The chemical problem at this site on L-2-amino-thiazoline-4-carboxylic acid hydrolase, from Pseudomonadota, was a mixed surface. Its helices set leucine and tryptophan among charges of both signs, next to strands rich in small and polar side chains. A nanobody had to cover the greasy patches while giving the nearby charges partners or access to water. All structures and binding effects described here were computed, and none were measured.

The target sequence was: MSTNDLEKQLARKERDWQSMIRITHDFFHAWRKSVKDKHGEAAAKEMELAFWENVGVGTGEMYLKRGGKPEDLEQIAFTMQRASDVMGETAHMNKDGKDVLVVHTACPWMDSFRAAGLPNQCGEGCDRWFQVAAQTISPKVRVVTESQLPRGGDTCTRRFTLIG

The starting nanobody was: QVQLQESGGGLVQAGGSLRLSCAASGSIDSIYMYGWYRQAPGKQRELVAAILLYISEDYANSVKGRFTISRDNAANTVYLQMNSLKPEDTAVYYCNVKLRDKYGRPHDYWGQGTQVTVSS

Here is the predicted structure of the unmutated complex.
């Protein structure tokens, strides 16, 4: 039976996108395991957090390079949600007065950390990414984590606030 | 559960323009693809335009250069701007979204359709 060529093209793009997500997680966990195997778990945790700080700087710098406004909480939160969406994470934004929330209701990092023998240990690195990305964009933007899936919450919820 | 509401269809003269809208509501967190399909009388439903997240916007050859898909993320709405309409564009147009549940399983949701009729 004939199939729409566009549908076939998109199915291929979706498979490649899913493969890249998996490969990204595999790269991170393989690297982290290498640090643990050679230098122990304490070093692996330290380097994991440094890794996410560096990713956060990159995220914030790219936002500014693309003309992002340093005090536009909706635009900032959207760039974080967009990054999450591309990584296959289930997220949305909510407004709460002048604050903006980024809410994850499911996240493949939960699964890949579990598979790596580190169940429920994805939260600290993820927090560091949010915090450092916001700091890189503007010292007036604060991000506070209100709940996390790996700590028994129903969501991972991050609140963006403009200080001053 | 995702609900889709299309609007913007109607009757238009050849060469004219229409803009279709599809507003998504409900459990929309993990929508990764928006699409517009069409089905002309006696023909199979065909995909005419799609957005894969922020990665790509793709079009069927029959509509390239005439149709533009776009998305308003704040309103959870996808649009199809249809320019230089031809009688062969006459069809029921359907909005479709794809999402993955928390177990990674894909799900499709469909609108009820909106009629586009292009007269010569």
């Amino acid at each position: 039976m004939s199939t729409n060529d566009l549908e076939k093209q998109l199915a291929r793009k979706e498979r490649d996108w899913q493969s890249m997500i998996r490969i990204t997680h595999d790269f991170f966990h393989a690297w982290r395991k290498s640090v643990k195997d050679k230098h122990g778990e304490a070093a692996a945790k330290e380097m994991e957090l440094a890794f996410w700080e560096n990713v956060g700087v990159g995220t914030g710098e790219m936002y500014l390079k693309r003309g992002g406004k340093p005090e536009d909480l909706e635009q900032i939160a959207f760039t974080m949600q967009r990054a999450s969406d591309v990584m296959g994470e289930t997220a949305h934004m909510n407004k709460d007065g002048k604050d903006v929330l980024v809410v994850h209701t499911a996240c493949p990092w939960m699964d890949s950390f579990r598979a790596a023998g580190l169940p429920n240990q994805c939260g600290e690195g993820c927090d560091r990414w949010f915090q450092v990305a916001a700091q890189t964009i503007s010292p007036k933007v604060r991000v506070v984590t209100e709940s996390q899936l790996p700590r028994g919450g129903d969501t991972c919820t991050r609140r963006f606030t403009l200080i001053g | 559960q995702v609900q889709l509401q299309e609007s913007g269809g109607g009757l238009v003269q050849a060469g004219g323009s229409l803009r279709l809208s599809c507003a998504a509501s409900g459990s929309i967190d993990s929508i990764y693809m928006y699409g517009w399909y069409r089905q002309a009388p006696g023909k199979q439903r065909e995909l005419v335009a799609a957005i894969l997240l922020y990665i790509s916007e793709d079009y069927a050859n029959s509509v390239k250069g005439r149709f533009t898909i776009s998305r308003d993320n704040a309103a959870n709405t996808v649009y199809l701007q249809m320019n230089s309409l031809k009688p062969e564009d006459t069809a029921v147009y359907y909005c479709n979204v794809k999402l993955r549940d928390k177990y990674g399983r894909p799900h499709d949701y469909w609108g009820q359709g909106t009629q586009v009729t292009v007269s010569s």

Numbering ran sequentially along each chain, without an antibody scheme. Every mutation was in the binder, and each variant was built on and compared with the running best, initially the starting design.

## Variant 1: Position 54

Tyr54Gln replaced a CDR2 ring that lay against the target's Arg82, Asp85 and Val86 and hydrogen-bonded to Asp85. Predicted affinity decreased. Glutamine hydrogen-bonded to Arg82 but lost Asp85, suggesting that a flexible amide was a poor substitute for the ring and its hydroxyl.

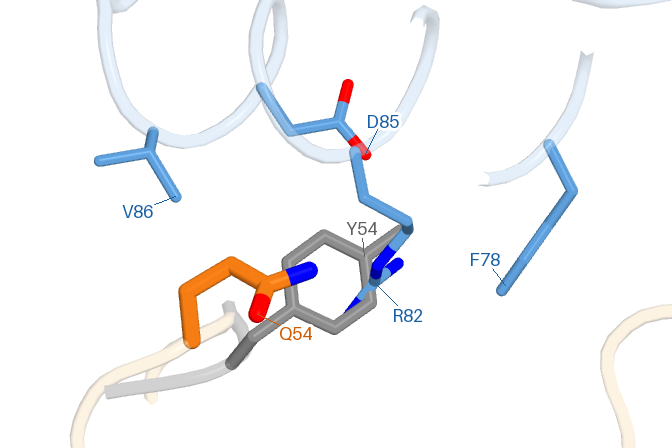
Tyr54Gln beside target Arg82, Asp85 and Val86, with the old side chain gray, the new one orange and target residues blue. Here and below, any dashes link polar atoms that lie close in one sampled model; the description keeps to bonds found in a majority of the models.

## Variant 2: Across three loops

Ser30Asp/Tyr32Val/Tyr54Phe/Arg100His altered a contact with target Thr90, hydrogen bonds to target Glu14 and Asp85, and a salt bridge to Glu14, respectively. The variant came out far behind in the prediction. No reliable binding arrangement emerged, so no single mutation could be blamed.

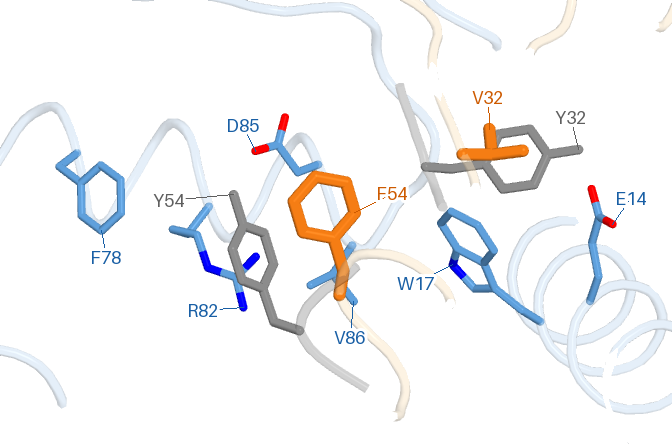
Tyr54Phe and Tyr32Val with target Glu14, Trp17, Arg82 and Asp85.

## Variant 3: Moving a tyrosine

In Tyr32Val/Leu53Tyr, the original CDR1 tyrosine had hydrogen-bonded to target Glu14, the leucine had touched target Asp85, and both had met target Trp17. Predicted affinity decreased sharply. Val32 lost the hydrogen bond and Trp17, while Tyr53 bonded to Asp85 and binder Tyr54 let go of it. The adjacent tyrosines may have competed for one partner.

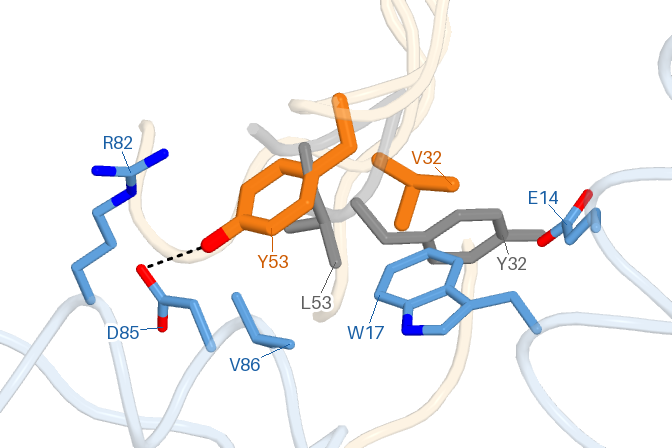
Leu53Tyr and Tyr32Val with target Glu14, Trp17 and Asp85.

## Variant 4: Position 52

Leu52Phe enlarged a CDR2 side chain resting on the target's Lys13 and Trp17. This was predicted to be helpful, and it became the running best. Phenylalanine kept both neighbors and reached target Glu14. Its flat face probably covered the indole and the side-chain carbons of the charged residues better, although a few contacts elsewhere lapsed.

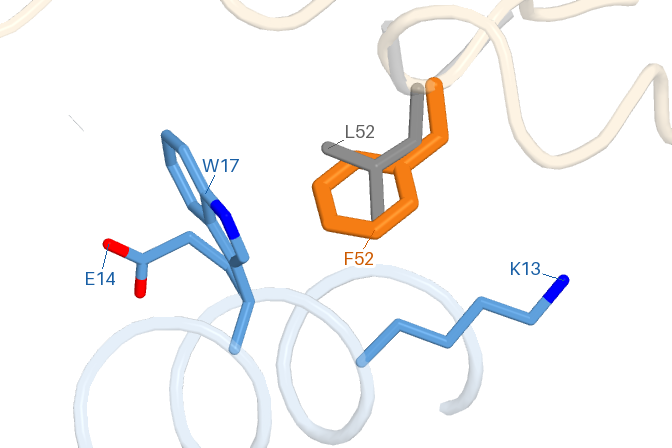
Leu52Phe with target Lys13, Glu14 and Trp17.

## Variant 5: Adding a hydroxyl

Phe52Tyr added a hydroxyl to the ring lying against target Lys13, Glu14 and Trp17. The prediction put it far behind. Tyrosine lost Lys13 and gained no hydrogen bond, and binder residues 29 and 54 also shed contacts. An unpaired hydroxyl in a tight space may have shifted the fit.

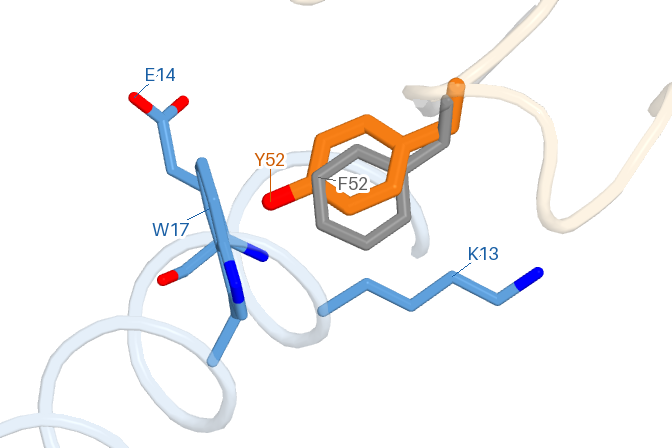
Phe52Tyr with target Lys13, Glu14 and Trp17.

## Variant 6: Positions 29 and 54

Asp29Tyr/Tyr54Gly changed a CDR1 aspartate hydrogen-bonded to target His92 and Thr105, and the tyrosine now covering target Phe78, Arg82 and Asp85. The pair was predicted to be harmless, with no gain to carry forward. Tyr29 lay against target Thr90, His92 and Thr105, Gly54 only grazed Arg82, and binder Ser30 took up a hydrogen bond to Asp85. Gains and losses may have cancelled.

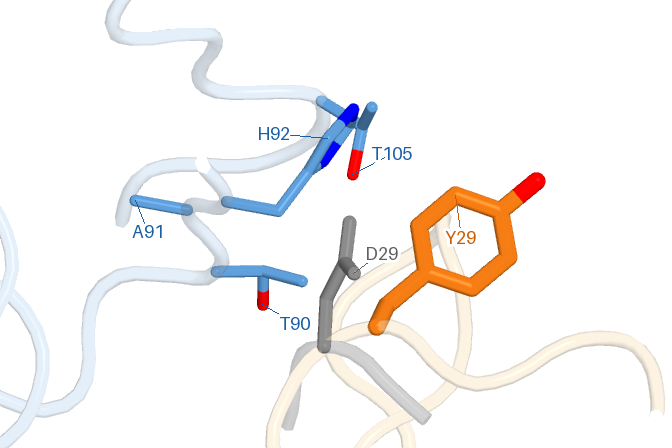
Asp29Tyr with target Thr90, Ala91, His92 and Thr105.

## Variant 7: Aliphatic side chains in CDR2

Leu53Met/Tyr54Leu replaced a leucine on target Trp17 and the tyrosine on target Phe78, Arg82 and Asp85. Predicted affinity decreased. Met53 kept Trp17 and added Asp85 and a backbone hydrogen bond to Arg82, but Leu54 scarcely reached Arg82. Hydrophobic bulk alone apparently did not replace tyrosine.

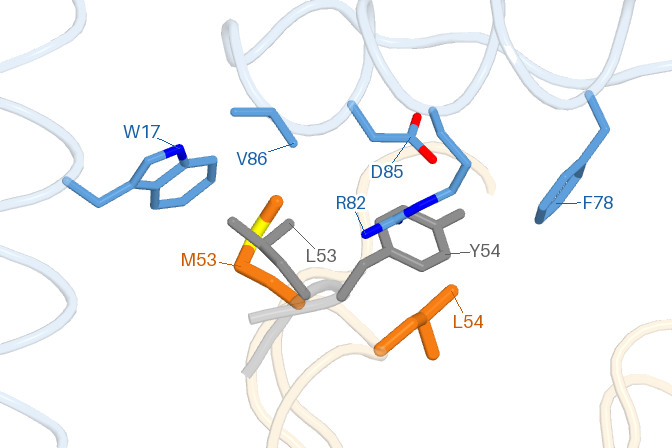
Leu53Met/Tyr54Leu with target Trp17, Phe78, Arg82 and Asp85.

## Variant 8: Positions 58 and 105 join in

Asp29Tyr/Tyr54Gly/Asp58Leu/Arg105Glu repeated variant 6 with two additions. Binder Asp58 had formed a salt bridge with target Lys13 and a hydrogen bond with target Gln9, while Arg105 had no lasting contact. Predicted affinity was essentially unchanged, and the running best stayed. Leu58 nestled against target Leu6, Leu10 and Lys13, perhaps offsetting the lost polar bonds, and Glu105 found no partner.

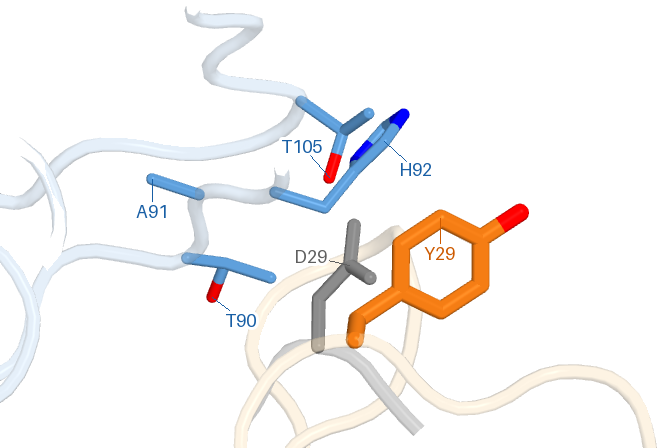
Asp29Tyr with target Thr90, His92 and Thr105.

## Variant 9: Across CDR1 and CDR2

Asp29Tyr/Tyr34Val/Leu53Gly/Asp58Leu changed both aspartates again, along with Leu53, which touched target Trp17, and Tyr34, which had no consistent target partner. The combination was predicted to be harmful. Tyr29 and Leu58 sat much as in variant 8, but Gly53 left Trp17. That loss, or weaker support within the binder from Val34, could explain the result.

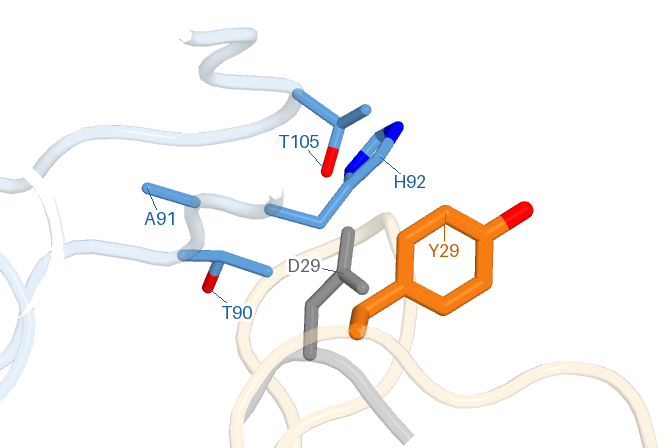
Asp29Tyr with target Thr90, Ala91, His92 and Thr105.

## Variant 10: Proline in CDR1

Asp29Pro/Phe52Leu removed the aspartate bonded to target His92 and Thr105 and the ring on target Lys13, Glu14 and Trp17. It came out level in the prediction and was not kept. Pro29 made no regular contact and Leu52 held only Lys13, while binder Ser30 bonded to the backbone of target Ala91. The contacts did not readily explain why this cost so little.

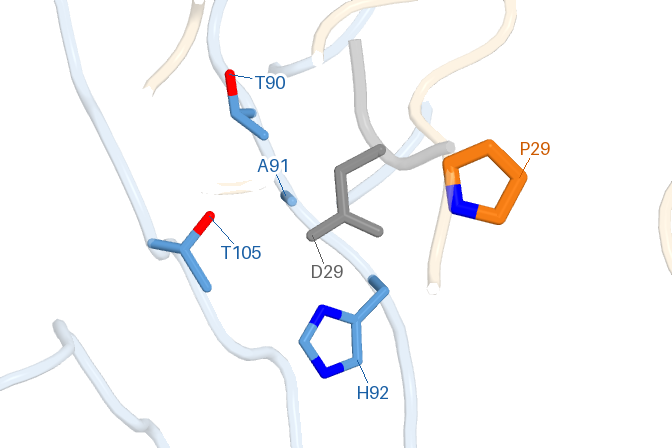
Asp29Pro with target Thr90, Ala91, His92 and Thr105.

## Variant 11: Adjacent glycines

Ile28Leu/Leu53Gly/Tyr54Gly/Asp58Leu altered one residue without a stable contact and three that held target Trp17, Asp85 and Lys13, respectively. Predicted affinity decreased greatly, and the complex could not be modelled with confidence. Two consecutive glycines may have left CDR2 both bare and too flexible.

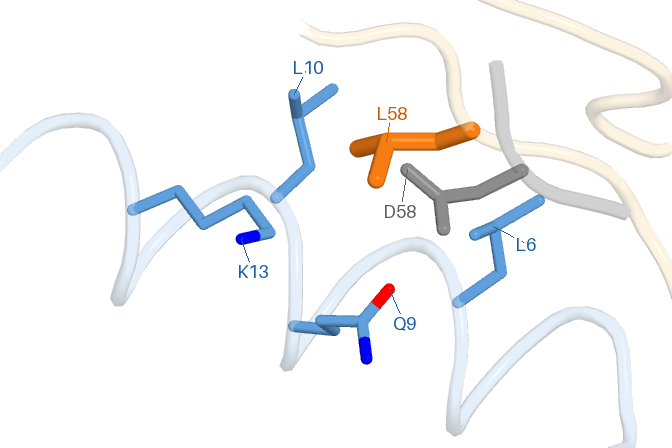
Asp58Leu with target Leu6, Gln9, Leu10 and Lys13.

## Variant 12: Positions 29 and 106

Asp29Tyr/Pro106Lys changed the aspartate at target His92 and Thr105, plus a CDR3 proline with no lasting contact. The pair came out ahead in the prediction and became the running best. Tyr29 again covered the strands, and Lys106 formed a salt bridge with target Glu14, while binder Arg100 left Glu14 for target Gly88. Lysine may have paired with that acid more comfortably, though neither mutation was tested alone.

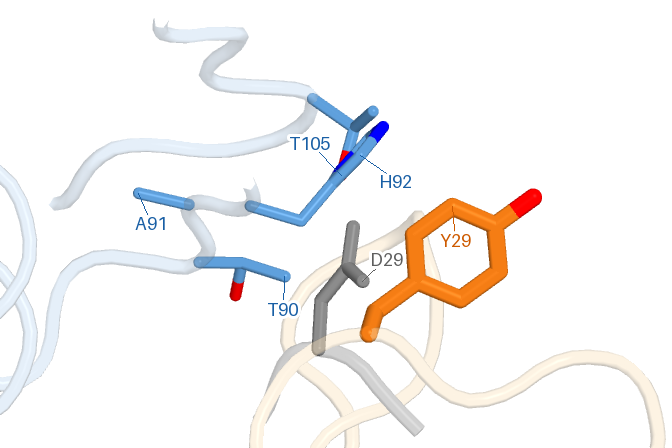
Asp29Tyr with target Thr90, His92 and Thr105.

## Variant 13: Position 33 and CDR3

In Met33Phe/Leu99Gly/Lys102Arg/Tyr103Arg, Met33 had grazed target Leu10 and Glu14, and Leu99 had no steady partner. Lys102 had made a backbone hydrogen bond to target Thr105, and Tyr103 had brushed target Ala106. Predicted affinity increased, and all four were carried forward.

Phe33 settled on Leu10 and Arg102 added packing against Thr105, while Gly99 and Arg103 made no new contacts. Binder Lys98 gained a salt bridge to Glu14, and binder Ser30 bonded to the backbone of target Glu89 and Ala91. Better hydrophobic cover and charge pairing plausibly contributed together.

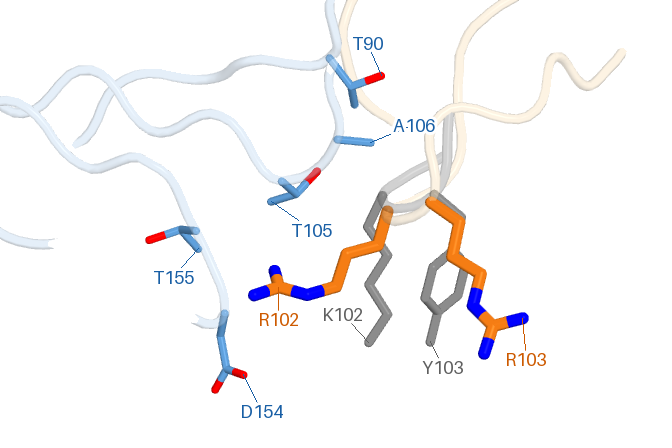
Lys102Arg and Tyr103Arg with target Thr90, Thr105 and Ala106.

## Variant 14: CDR2 and CDR3

Tyr54Gly/Asp58Leu/Gly99Gln/Lys106Pro replaced the tyrosine bonded to target Asp85, the salt-bridge partners of target Lys13 and Glu14, and a glycine without target contacts. This set was predicted to be harmful. Both salt bridges vanished, Gly54 hardly met target Arg82, and binder Arg71 came close to that like charge. Leu58's packing apparently could not cover the losses.

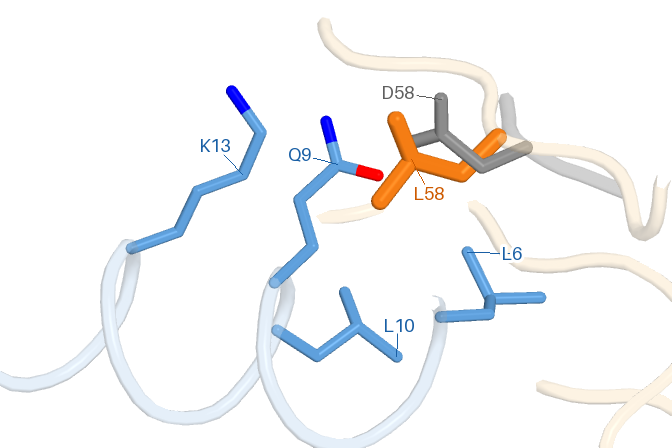
Asp58Leu with target Leu6, Gln9, Leu10 and Lys13.

## Variant 15: Two tyrosines

Tyr32Asn/Tyr54Gly removed the rings that hydrogen-bonded to target Glu14 and Asp85. The variant fell behind in the prediction. Asn32 still touched target Trp17 but was probably too short to bond to Glu14. Gly54 kept only a faint contact with target Arg82, so either mutation could have contributed.

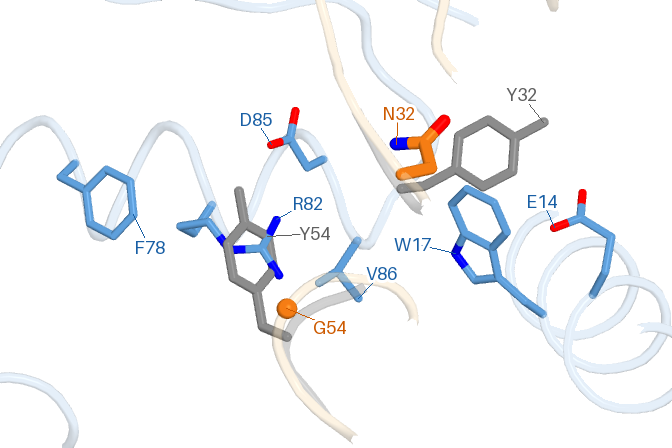
Tyr54Gly and Tyr32Asn with target Glu14, Trp17, Arg82 and Asp85.

## Variant 16: Positions 54 and 59

Tyr54Ala/Tyr59Val shortened the tyrosine on target Phe78, Arg82 and Asp85, and another that just brushed target Leu6. Predicted affinity decreased. Val59 kept its marginal contact, whereas Ala54 only skimmed Arg82 and binder Ser30 also lost its bond to Asp85. Uncovering that helix seemed the likelier cause.

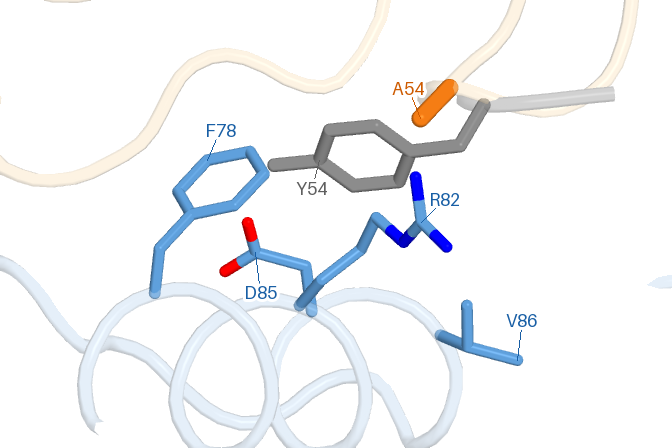
Tyr54Ala with target Phe78, Arg82, Asp85 and Val86.

## Variant 17: Arginine and leucine

Tyr29Arg/Tyr54Leu exchanged the ring on target Thr90 and His92 and the ring on target Phe78, Arg82 and Asp85. The prediction placed this variant behind. Arg29 retained only Thr90 and Leu54 only Arg82, suggesting that neither supplied the broad surface of a tyrosine.

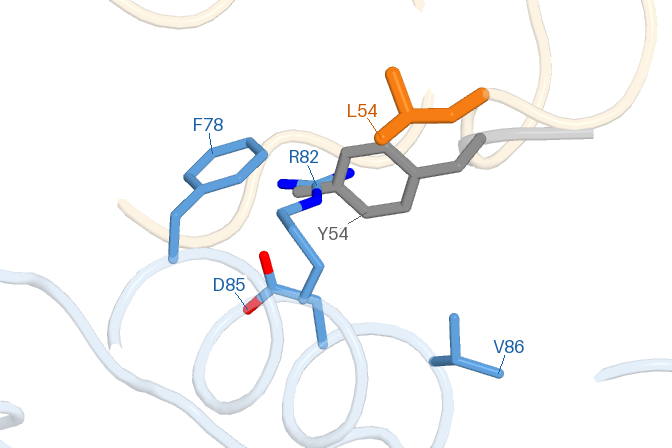
Tyr54Leu with target Phe78, Arg82, Asp85 and Val86.

## What the target asked of a binder

The overall best was variant 13, far ahead of the start in predicted affinity and with a confidently modelled interface. It carried Asp29Tyr/Met33Phe/Leu52Phe/Leu99Gly/Lys102Arg/Tyr103Arg/Pro106Lys.

Its sequence was: QVQLQESGGGLVQAGGSLRLSCAASGSIYSIYFYGWYRQAPGKQRELVAAIFLYISEDYANSVKGRFTISRDNAANTVYLQMNSLKPEDTAVYYCNVKGRDRRGRKHDYWGQGTQVTVSS

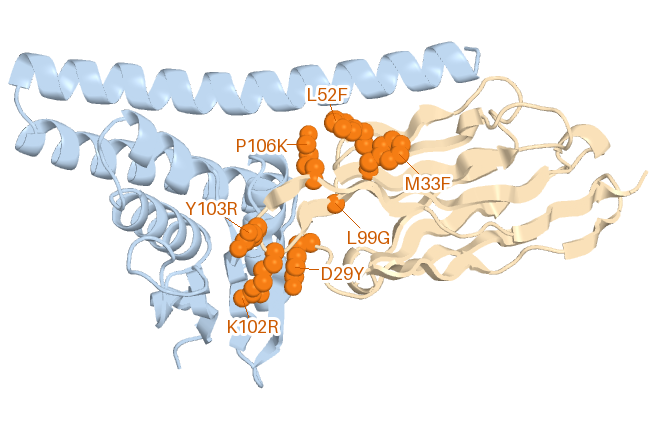
The final complex, with the target pale blue, the binder pale orange and side chains that differ from the start as orange spheres.

The predictions favored hydrophobic cover for the target's Leu10 and Trp17, supplied by binder Phe33, Phe52 and Leu53. Phe52 was the only gain isolated by a single mutation. They also favored partners for the surrounding charges: binder Tyr32, Lys98 and Lys106 for target Glu14, and binder Tyr54 for target Asp85, with its ring across Phe78 and Arg82. Binder Asp58 paired with target Lys13, though leucine was tolerated there in one combination. On the target's strands, the favored design placed Tyr29 on Thr90 and His92, Ser30 on the backbone and Arg102 on Thr105, all gains made in groups.

The predictions argued against a hydroxyl at binder position 52, and against combinations that shrank Tyr32 or put glycine at 53. Replacing Tyr54 never came out ahead, and broke even only alongside Asp29Tyr. Overall, they favored flat rings on the target's exposed carbon surfaces, with polar groups placed where a partner lay within reach.